# Designing a minibinder for ribosome hibernation promoting factor

The target is ribosome hibernation promoting factor from Candidatus Aminicenantes bacterium.

Target sequence: MSIKYTARHTNITPEIKKYCERRLKSLEKLLGYPIDADLILGVEKYRHRVEINVKAKGTTLNTEEETPDMFNSVVAAFDNIEKRVKKELGKLRKQKRRKSRGREVFPSLPLEEEEGQRRLIRSQDYSLKPMSIKEAIIQLETSKRQVFVFRKFDSEKWAVLYRRKDGNYGLVEPE

Starting binder: SPSEAVKELRENLERMEKEKKESEEYHIEVFQNRLGFLIEEDLATEEDIEELAKMFLKVLKKKQ

Predicted starting complex, target first:
């Protein structure tokens, strides 16, 4: 893996570099080949732009994101690239099943399917709706997040739910 | 370093408090992402997490 950073009118924080390295290592694992990555981070007024270019054995992927917060732009950009990589891998697995000789991949699926209990919640709609602490725990568990901000159903005050290192949940409420 | 990462989020929260252009939903997204990263990488103590969360709750209260 090789990584090149270009910064324009900004400094790339150690936090951002550590995050980018983690996401790039994950992408390299998914792709199965060494990757070359170019990351271009720029600031103009309140616009924090990131461009990510990834090359791996005949594959070139790029994305751009721009938000008022550089870290958020980086997260969004990697989410887009990861989504595309997973989609391409899904196509290859389907092709491989049709062409496979011998060892078929077993039918999948017991861990991946939850039918009848699946809740589709649009983030905009749900983040504004008050909920119980029990409902908030379910939301934290069904997302891949470590932190979930919500309004409490009984008081309508904001609260922060998070995962503790000991495997329990932490709850922070306003004073 | 862990203390530097916590400091960066604290500074971000101070900027959020003064910023008036963005929605609550946007600020929530940024906070969840940034604090989530500190937790995943073990860069914040429980005291740091509680402090930062209380600061963010104050930011949300002021924007109502």
């Amino acid at each position: 893996m090789s990584i090149k950073y270009t910064a324009r009118h900004t400094n790339i924080t150690p936090e951002i570099k550590k995050y980018c390295e983690r996401r790039l290592k994950s992408l390299e694992k998914l792709l199965g080949y060494p990757i070359d990555a170019d990351l271009i981070l720029g600031v103009e007024k309140y616009r924090h732009r990131v461009e990510i270019n990834v090359k791996a054995k005949g594959t070139t992927l790029n994305t751009e994101e721009e938000t008022p917060d550089m870290f958020n732009s980086v997260v969004a950009a990697f989410d887009n690239i990861e989504k595309r990589v997973k989609k391409e891998l899904g196509k290859l697995r389907k092709q491989k099943r049709r062409k496979s000789r011998g060892r078929e991949v077993f039918p999948s699926l017991p861990l991946e399917e939850e039918e009848g209990q699946r809740r589709l919640i649009r983030s905009q709609d749900y983040s504004l709706k008050p909920m119980s602490i029990k409902e908030a725990i379910i939301q934290l568990e069904t997302s891949k997040r470590q932190v979930f901000v919500f309004r409490k159903f009984d008081s309508e005050k904001w609260a922060v739910l998070y995962r503790r290192k000991d495997g329990n949940y932490g709850l922070v409420e306003p004073e | 370093s862990p203390s530097e990462a916590v400091k960066e989020l604290r500074e971000n929260l101070e900027r959020m408090e003064k910023e008036k252009k963005e929605s609550e939903e946007y600020h929530i997204e940024v906070f969840q992402n940034r604090l989530g990263f500190l937790i995943e990488e073990d860069l914040a103590t429980e005291e740091d997490i509680e402090e930062l969360a209380k600061m963010f709750l104050k930011v949300l209260k002021k924007k109502q």

All structures and changes in binding described here are computed predictions, and none has been checked by experiment.

## V30A + N33R + A53V

Predicted affinity falls sharply. In the binder's second helix, A30 gives up valine's packing against target D69 and N72, while R33 trades a hydrogen bond to target N72 for a salt bridge to D79, close to the like-charged R23. V53, in the third helix, adds bulk against target V160 and V172. Any of these could contribute, and the starting binder remains the best design so far.

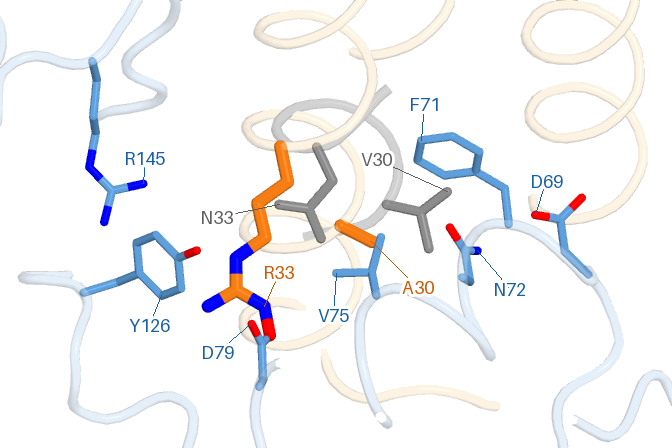
N33R and V30A near target D69, N72, V75 and D79, with old side chains gray, new ones orange and target residues blue. Dashes in these pictures mark polar contacts in a single prediction; the description keeps to bonds found in a majority of the models.

## I28Q + E29Q + L60T

This variant ranks far worse. Binder Q28 still reaches target V149 and W158, even adding a backbone hydrogen bond, and T60 still meets W158. Both put polar groups where hydrocarbon covered a hydrophobic strand surface, which may be the cost. Q29 hardly engages the target.

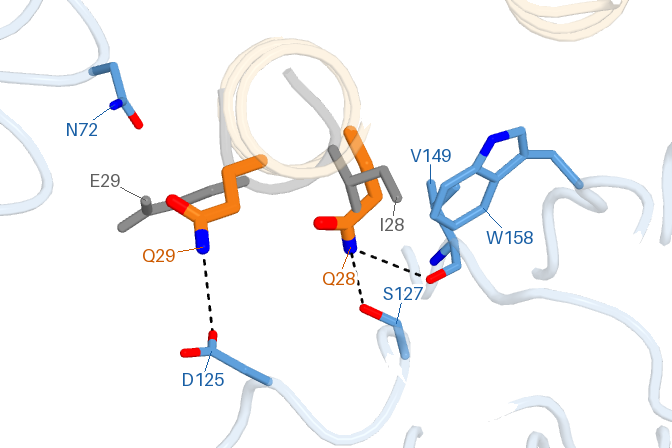
I28Q and E29Q with target N72, V149 and W158.

## V30R + E50F + L60I

These mutations are predicted to be neutral, so they are not kept. Binder R30 loses contact with target N72 but forms a salt bridge to D69. F50 lies against target V172 as the glutamate did, and I60 preserves a hydrophobic contact with target W158.

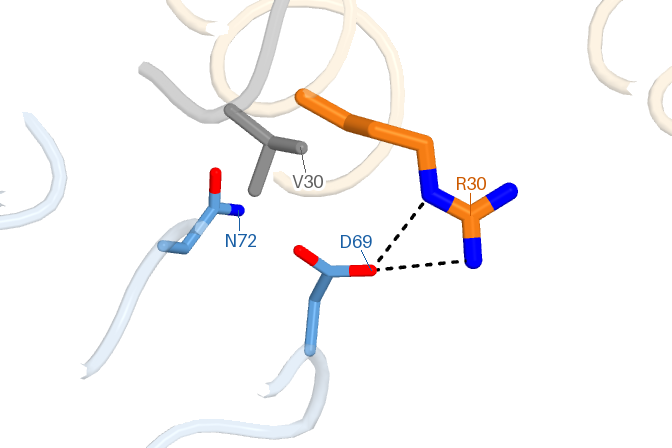
V30R beside target D69 and N72.

## E22V + E24I + E25P

The variant ranks much worse, and no reliable binding arrangement is predicted. Originally, binder loop residue E22 touches target P68, while E24 and E25, at the start of the second helix, lie near target W158 and Q124. Proline could disturb that junction, but there are no dependable new contacts to test the idea.

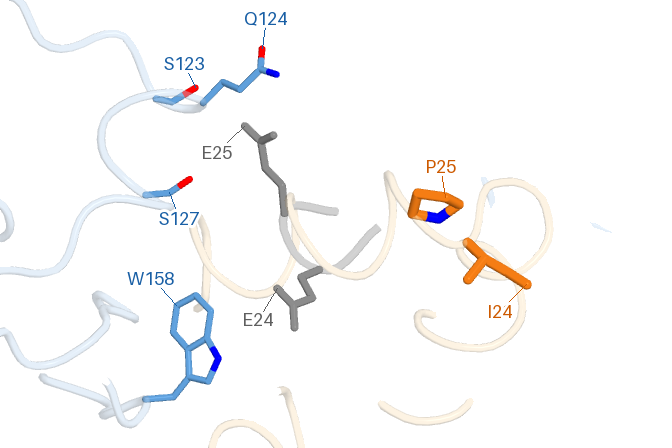
E25P and E24I laid onto the earlier design's pose, near target Q124 and W158.

## E8S + N12T + E24I

Predicted affinity is essentially unchanged. In the first helix, S8 removes a negative charge near target E15, and T12 loses the hydrogen bond to target D69. Binder I24 now rests against target W158, which the glutamate only grazed. Gains and losses may cancel, and the starting design stays.

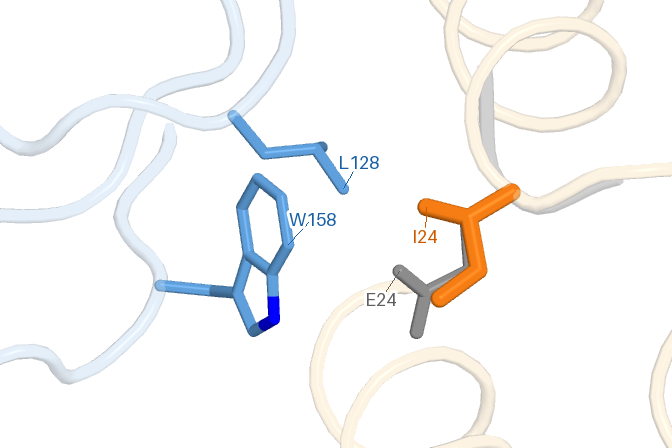
E24I with target L128 and W158.

## E22Y + Q32M + L57I

This set is predicted to be tolerated, with no gain. Binder Y22 keeps the contact with target P68. M32 loses a hydrogen bond to the backbone of target V149 but spreads along the strand, adding R145 and F148. I57 retains most of leucine's hydrophobic seat, losing only target A159.

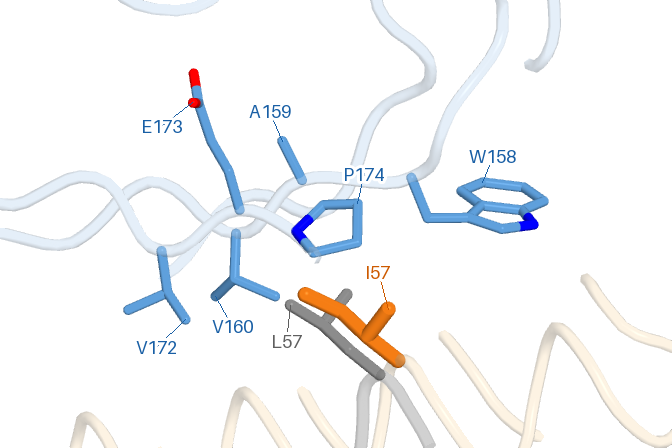
L57I among target W158, V160, V172 and P174.

## F37W + L38Y + E41Y

Predicted affinity decreases greatly, and the binder docks differently. Its F37 originally sits against target E15, Y19 and F71, with E41 forming salt bridges to K18 and R22. Now W37 meets target Y126, V149 and W158, and both tyrosines lie around target Q146 and its neighbors. Larger rings and the lost charge plausibly make the original site a poor fit.

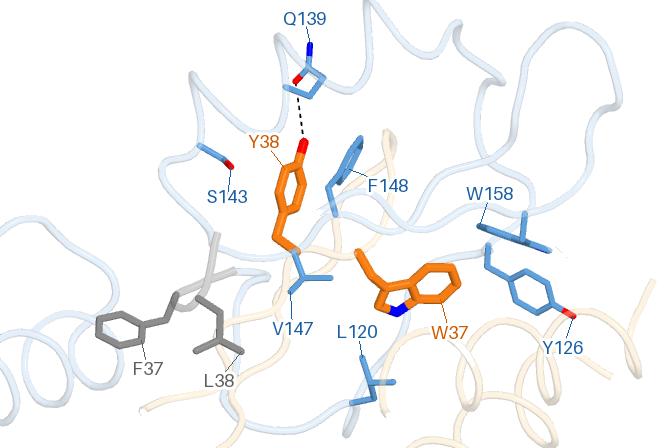
F37W and L38Y with the old binder laid onto the new pose, near target Y126, F148 and W158.

## I28F + R34F + E46W

These mutations are predicted to be strongly deleterious. Binder F28 keeps target W158 but leaves V149. F34 still touches target F71 but cannot form arginine's salt bridge to D69. In the third helix, W46 loses both the hydrogen bond to target Y162 and the salt bridge to R164. The added aromatic surface apparently does not replace these specific contacts.

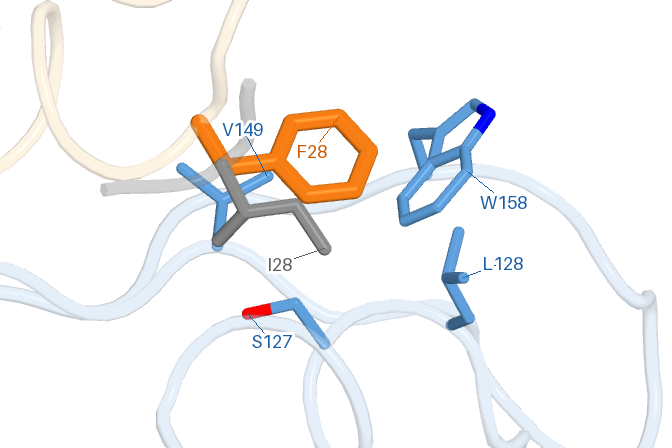
I28F near target S127, V149 and W158.

## Y26E + F37W + I39E

Again, predicted affinity falls steeply. Binder E26 loses tyrosine's hydrogen bond to the backbone of target D69 and brings another acid near it. W37 stays against target Y19 and F71 but loses E15. E39 gives up isoleucine's packing against target Q146 and Y162. With three sites disturbed, no single cause stands out.

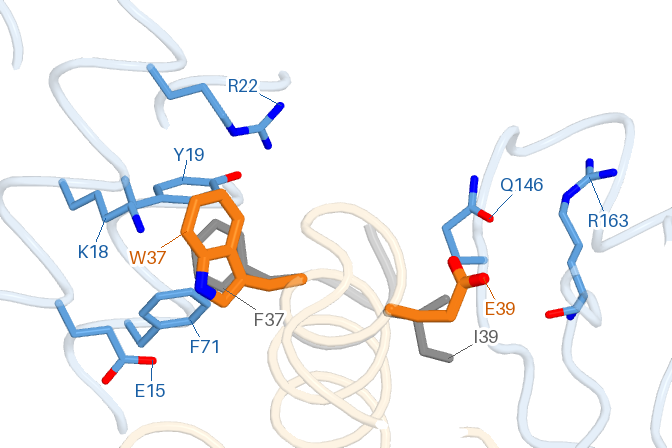
F37W and I39E with target E15, Y19, F71 and Q146.

## E8Q + E46D + E50L

The variant ranks level with the starting design and is not kept. Binder Q8 removes the like-charge pairing with target E15, and L50 maintains contact with target V172. The shorter D46 loses its bonds to target Y162 and R164, so those bonds seem dispensable, at least in this combination.

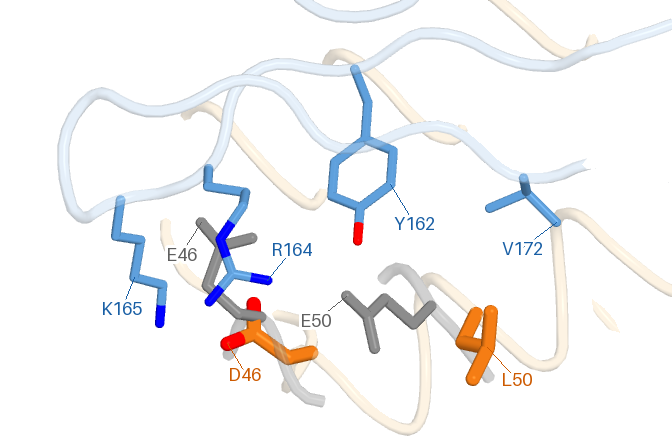
E46D and E50L near target Y162, R164 and V172.

## I28R + F31W + A53L

This combination is predicted to be highly damaging, and the modelled complex is too uncertain to read. All three original binder residues face the target's hydrophobic strands: I28 at V149 and W158, F31 at V149 and V160, and A53 at V160 and V172. Adding a charge and extra bulk here probably spoils a close fit.

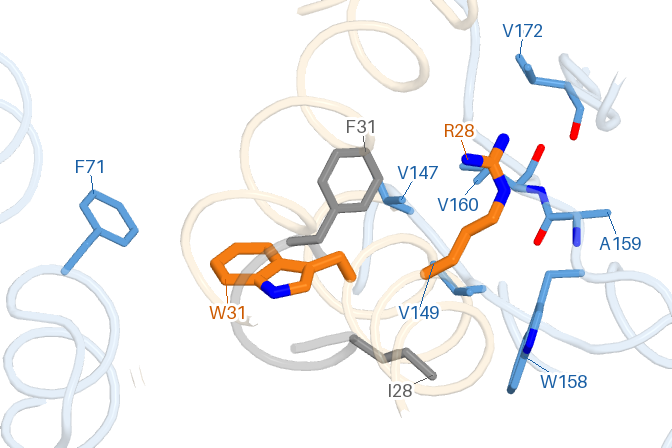
F31W and I28R laid onto the earlier design's pose, near target V149, W158 and V160.

## Q32K + E40R + Q64N

Predicted affinity decreases. Binder K32 gains a salt bridge to target D125, but loses the hydrogen bond to V149 and sits near the positive R145. R40 turns a salt bridge with target R22 into a like-charge encounter. Repulsion is a reasonable explanation, since the terminal Q64 had little contact to lose.

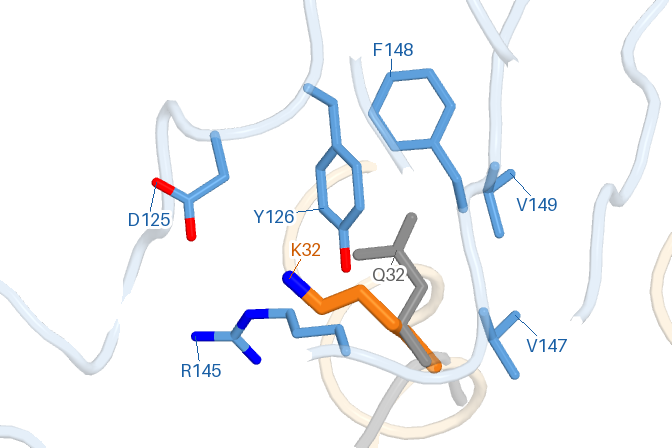
Q32K with target D125, R145, V147 and V149.

## E22M + Q32K + A53L

Here the predicted drop in affinity is large. Binder M22 only brushes target P68, and K32 retains just target V147. L53 reaches further, to target Y162, while binder F31 loses its contacts with target V149 and V160. Every enlargement of A53 has come in a much poorer variant, which suggests crowding, though it never changes alone.

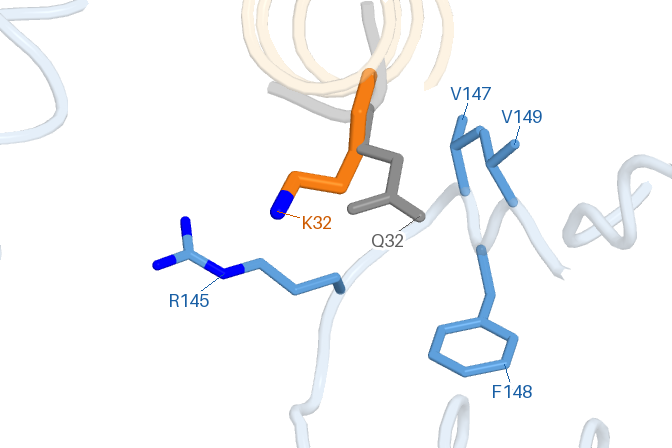
Q32K beside target R145, V147 and V149.

## K21G + E22Q + E29Q

The predicted effect is neutral, leaving the starting design in place. Binder loop position 21 has no lasting target contact before or after, and Q22 loosens the contact with target P68. Q29 stays at the fringe of target N72. These positions appear to carry little of the interface.

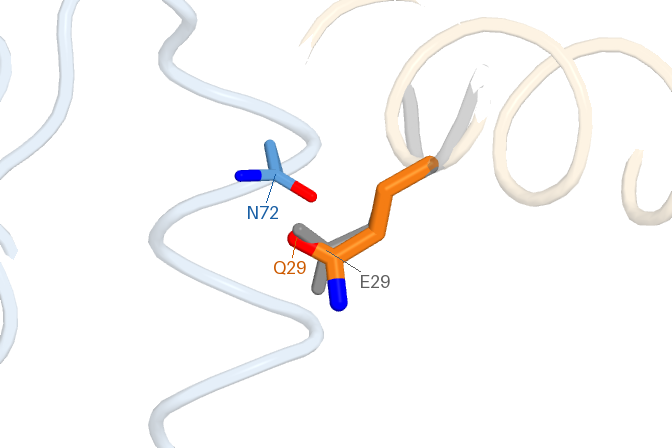
E29Q near target N72.

## N12F + Q32Y + L57Q

This variant ranks about the same. Binder F12 loses the hydrogen bond to target D69. Y32 keeps the hydrogen bond to the backbone of target V149 and adds contacts with R145 and F148. Q57 gives up much of leucine's packing but hydrogen bonds to the backbones of target W158 and V172, which may compensate. The mutations are not kept.

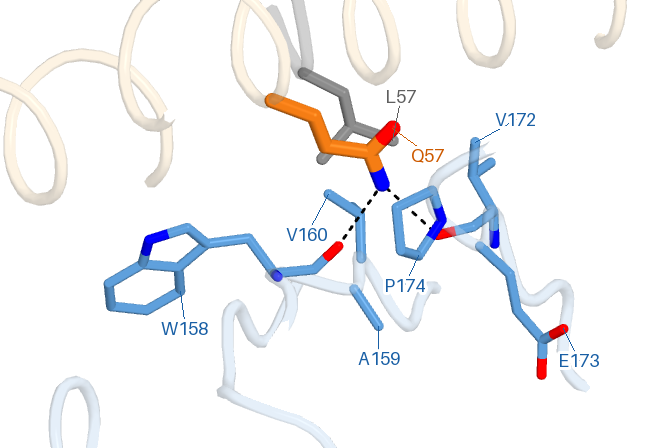
L57Q with target W158, V160 and V172.

## L13I + E24I + E29Q

Predicted affinity rises, and this becomes the best design so far. Binder I24 places a hydrophobic side chain against target W158, Q29 remains marginal at target N72, and I13 makes no persistent target contact. The W158 contact is an attractive explanation, but E24I and E29Q have each appeared in neutral variants. The gain can only be assigned to the combination.

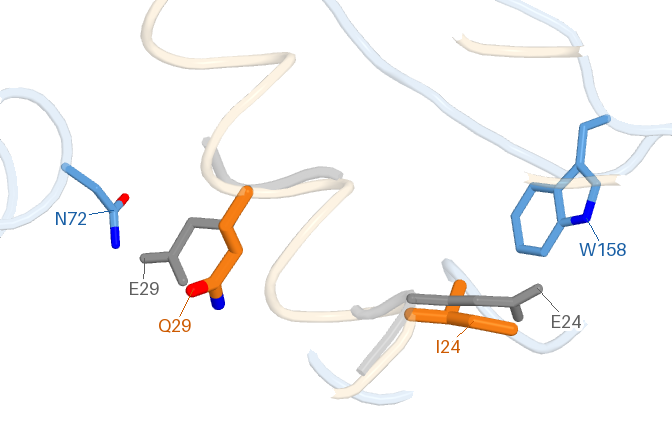
E29Q and E24I with target N72 and W158.

## P2E + E8S + N12V

Added to that design, these mutations are predicted to be beneficial and are carried forward. Binder S8 removes the acid near target E15, V12 gives up the hydrogen bond to target D69, and E2 stays clear of the interface. Less repulsion may help, but removing E8 brought no net gain in earlier combinations, so the contacts do not fully explain the result.

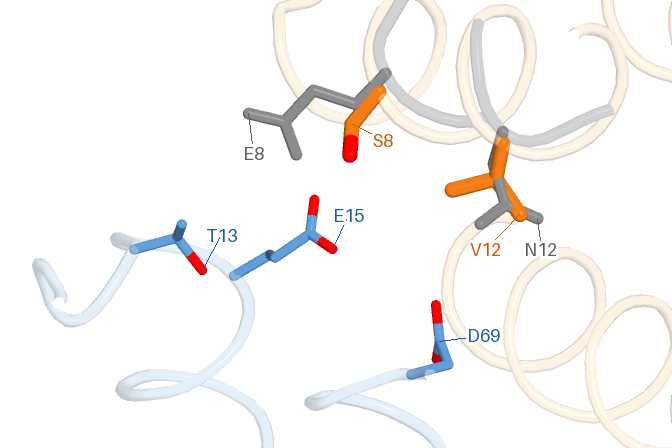
E8S and N12V near target T13, E15 and D69.

## E17A + K20P + E25P

The variant ranks worse than the best design so far. Binder positions 17 and 20 have no stable target contacts, and P25 settles against target Y126. However, binder E22 loses target P68 and I24 loses target W158. The prolines may reshape the loop and the start of the second helix, consistent with the earlier E25P variant.

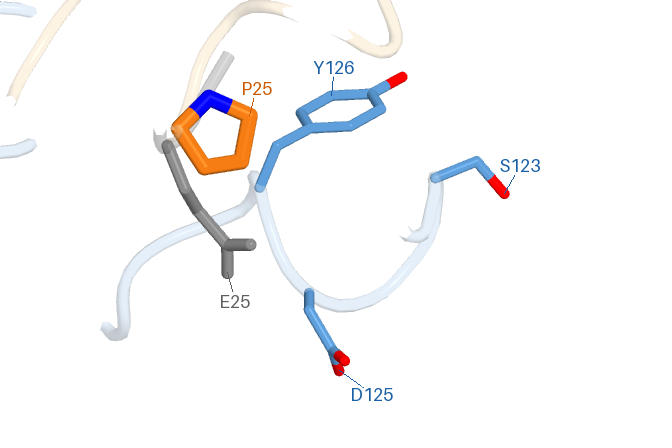
E25P near target S123, D125 and Y126.

## E22I + K54R + K61A

Predicted affinity falls, so these mutations are dropped. Binder I22 still meets target P68, R54 largely loses lysine's contact with target V172, and position 61 remains off the interface. Binder Y26 actually gains hydrogen bonds to target T67 and N72, so the contacts offer no clear explanation.

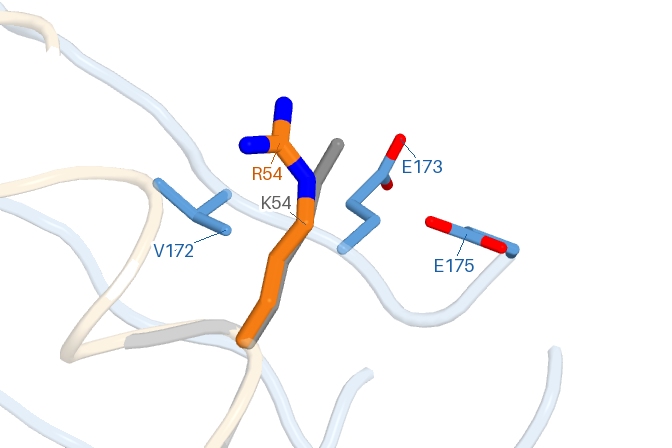
K54R near target V172, E173 and E175.

## The final design

The best design overall carries P2E + E8S + N12V + L13I + E24I + E29Q. It ranks far better than the starting binder, and its interface is predicted with confidence.

Final binder: SESEAVKSLREVIERMEKEKKESIEYHIQVFQNRLGFLIEEDLATEEDIEELAKMFLKVLKKKQ

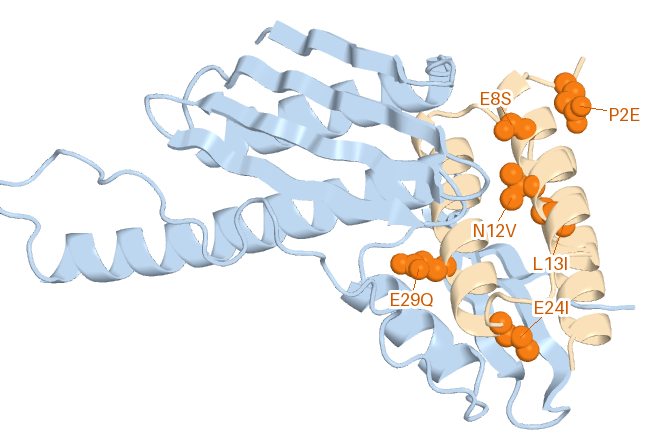
The whole final complex, with the target pale blue, the binder pale orange and side chains that differ from the start as orange spheres.

## What this target wants from a binder

Because mutations always come in groups, the preferences at single positions are inferences.

The predictions favor close-fitting hydrophobic side chains over the target's strands at V147, V149, W158, V160 and Y162. Binder I28, F31, L35, I39, F56 and L60 supply them, with I24 extending the cover of target W158 and a small A53 facing target V160 and V172. Binder position 32 accepts glutamine, methionine or tyrosine, and position 57 accepts leucine, isoleucine or glutamine.

On the target's helical side, the predictions favor binder F37 against target Y19 and F71, surrounded by matched polar groups. Binder E40 and E41 pair with target R22 and K18, R34 and Y26 bond to target D69, and N33 bonds to target N72. Near the strands, binder D42 and E46 meet target K165 and R164, although the E46 pairing appears less essential.

The predictions argue against replacing binder I28, enlarging F31, F37 or A53, placing positive charge at 32 or 40, and adding prolines around the start of the second helix. They favor preserving the central fit and making modest changes at its edges.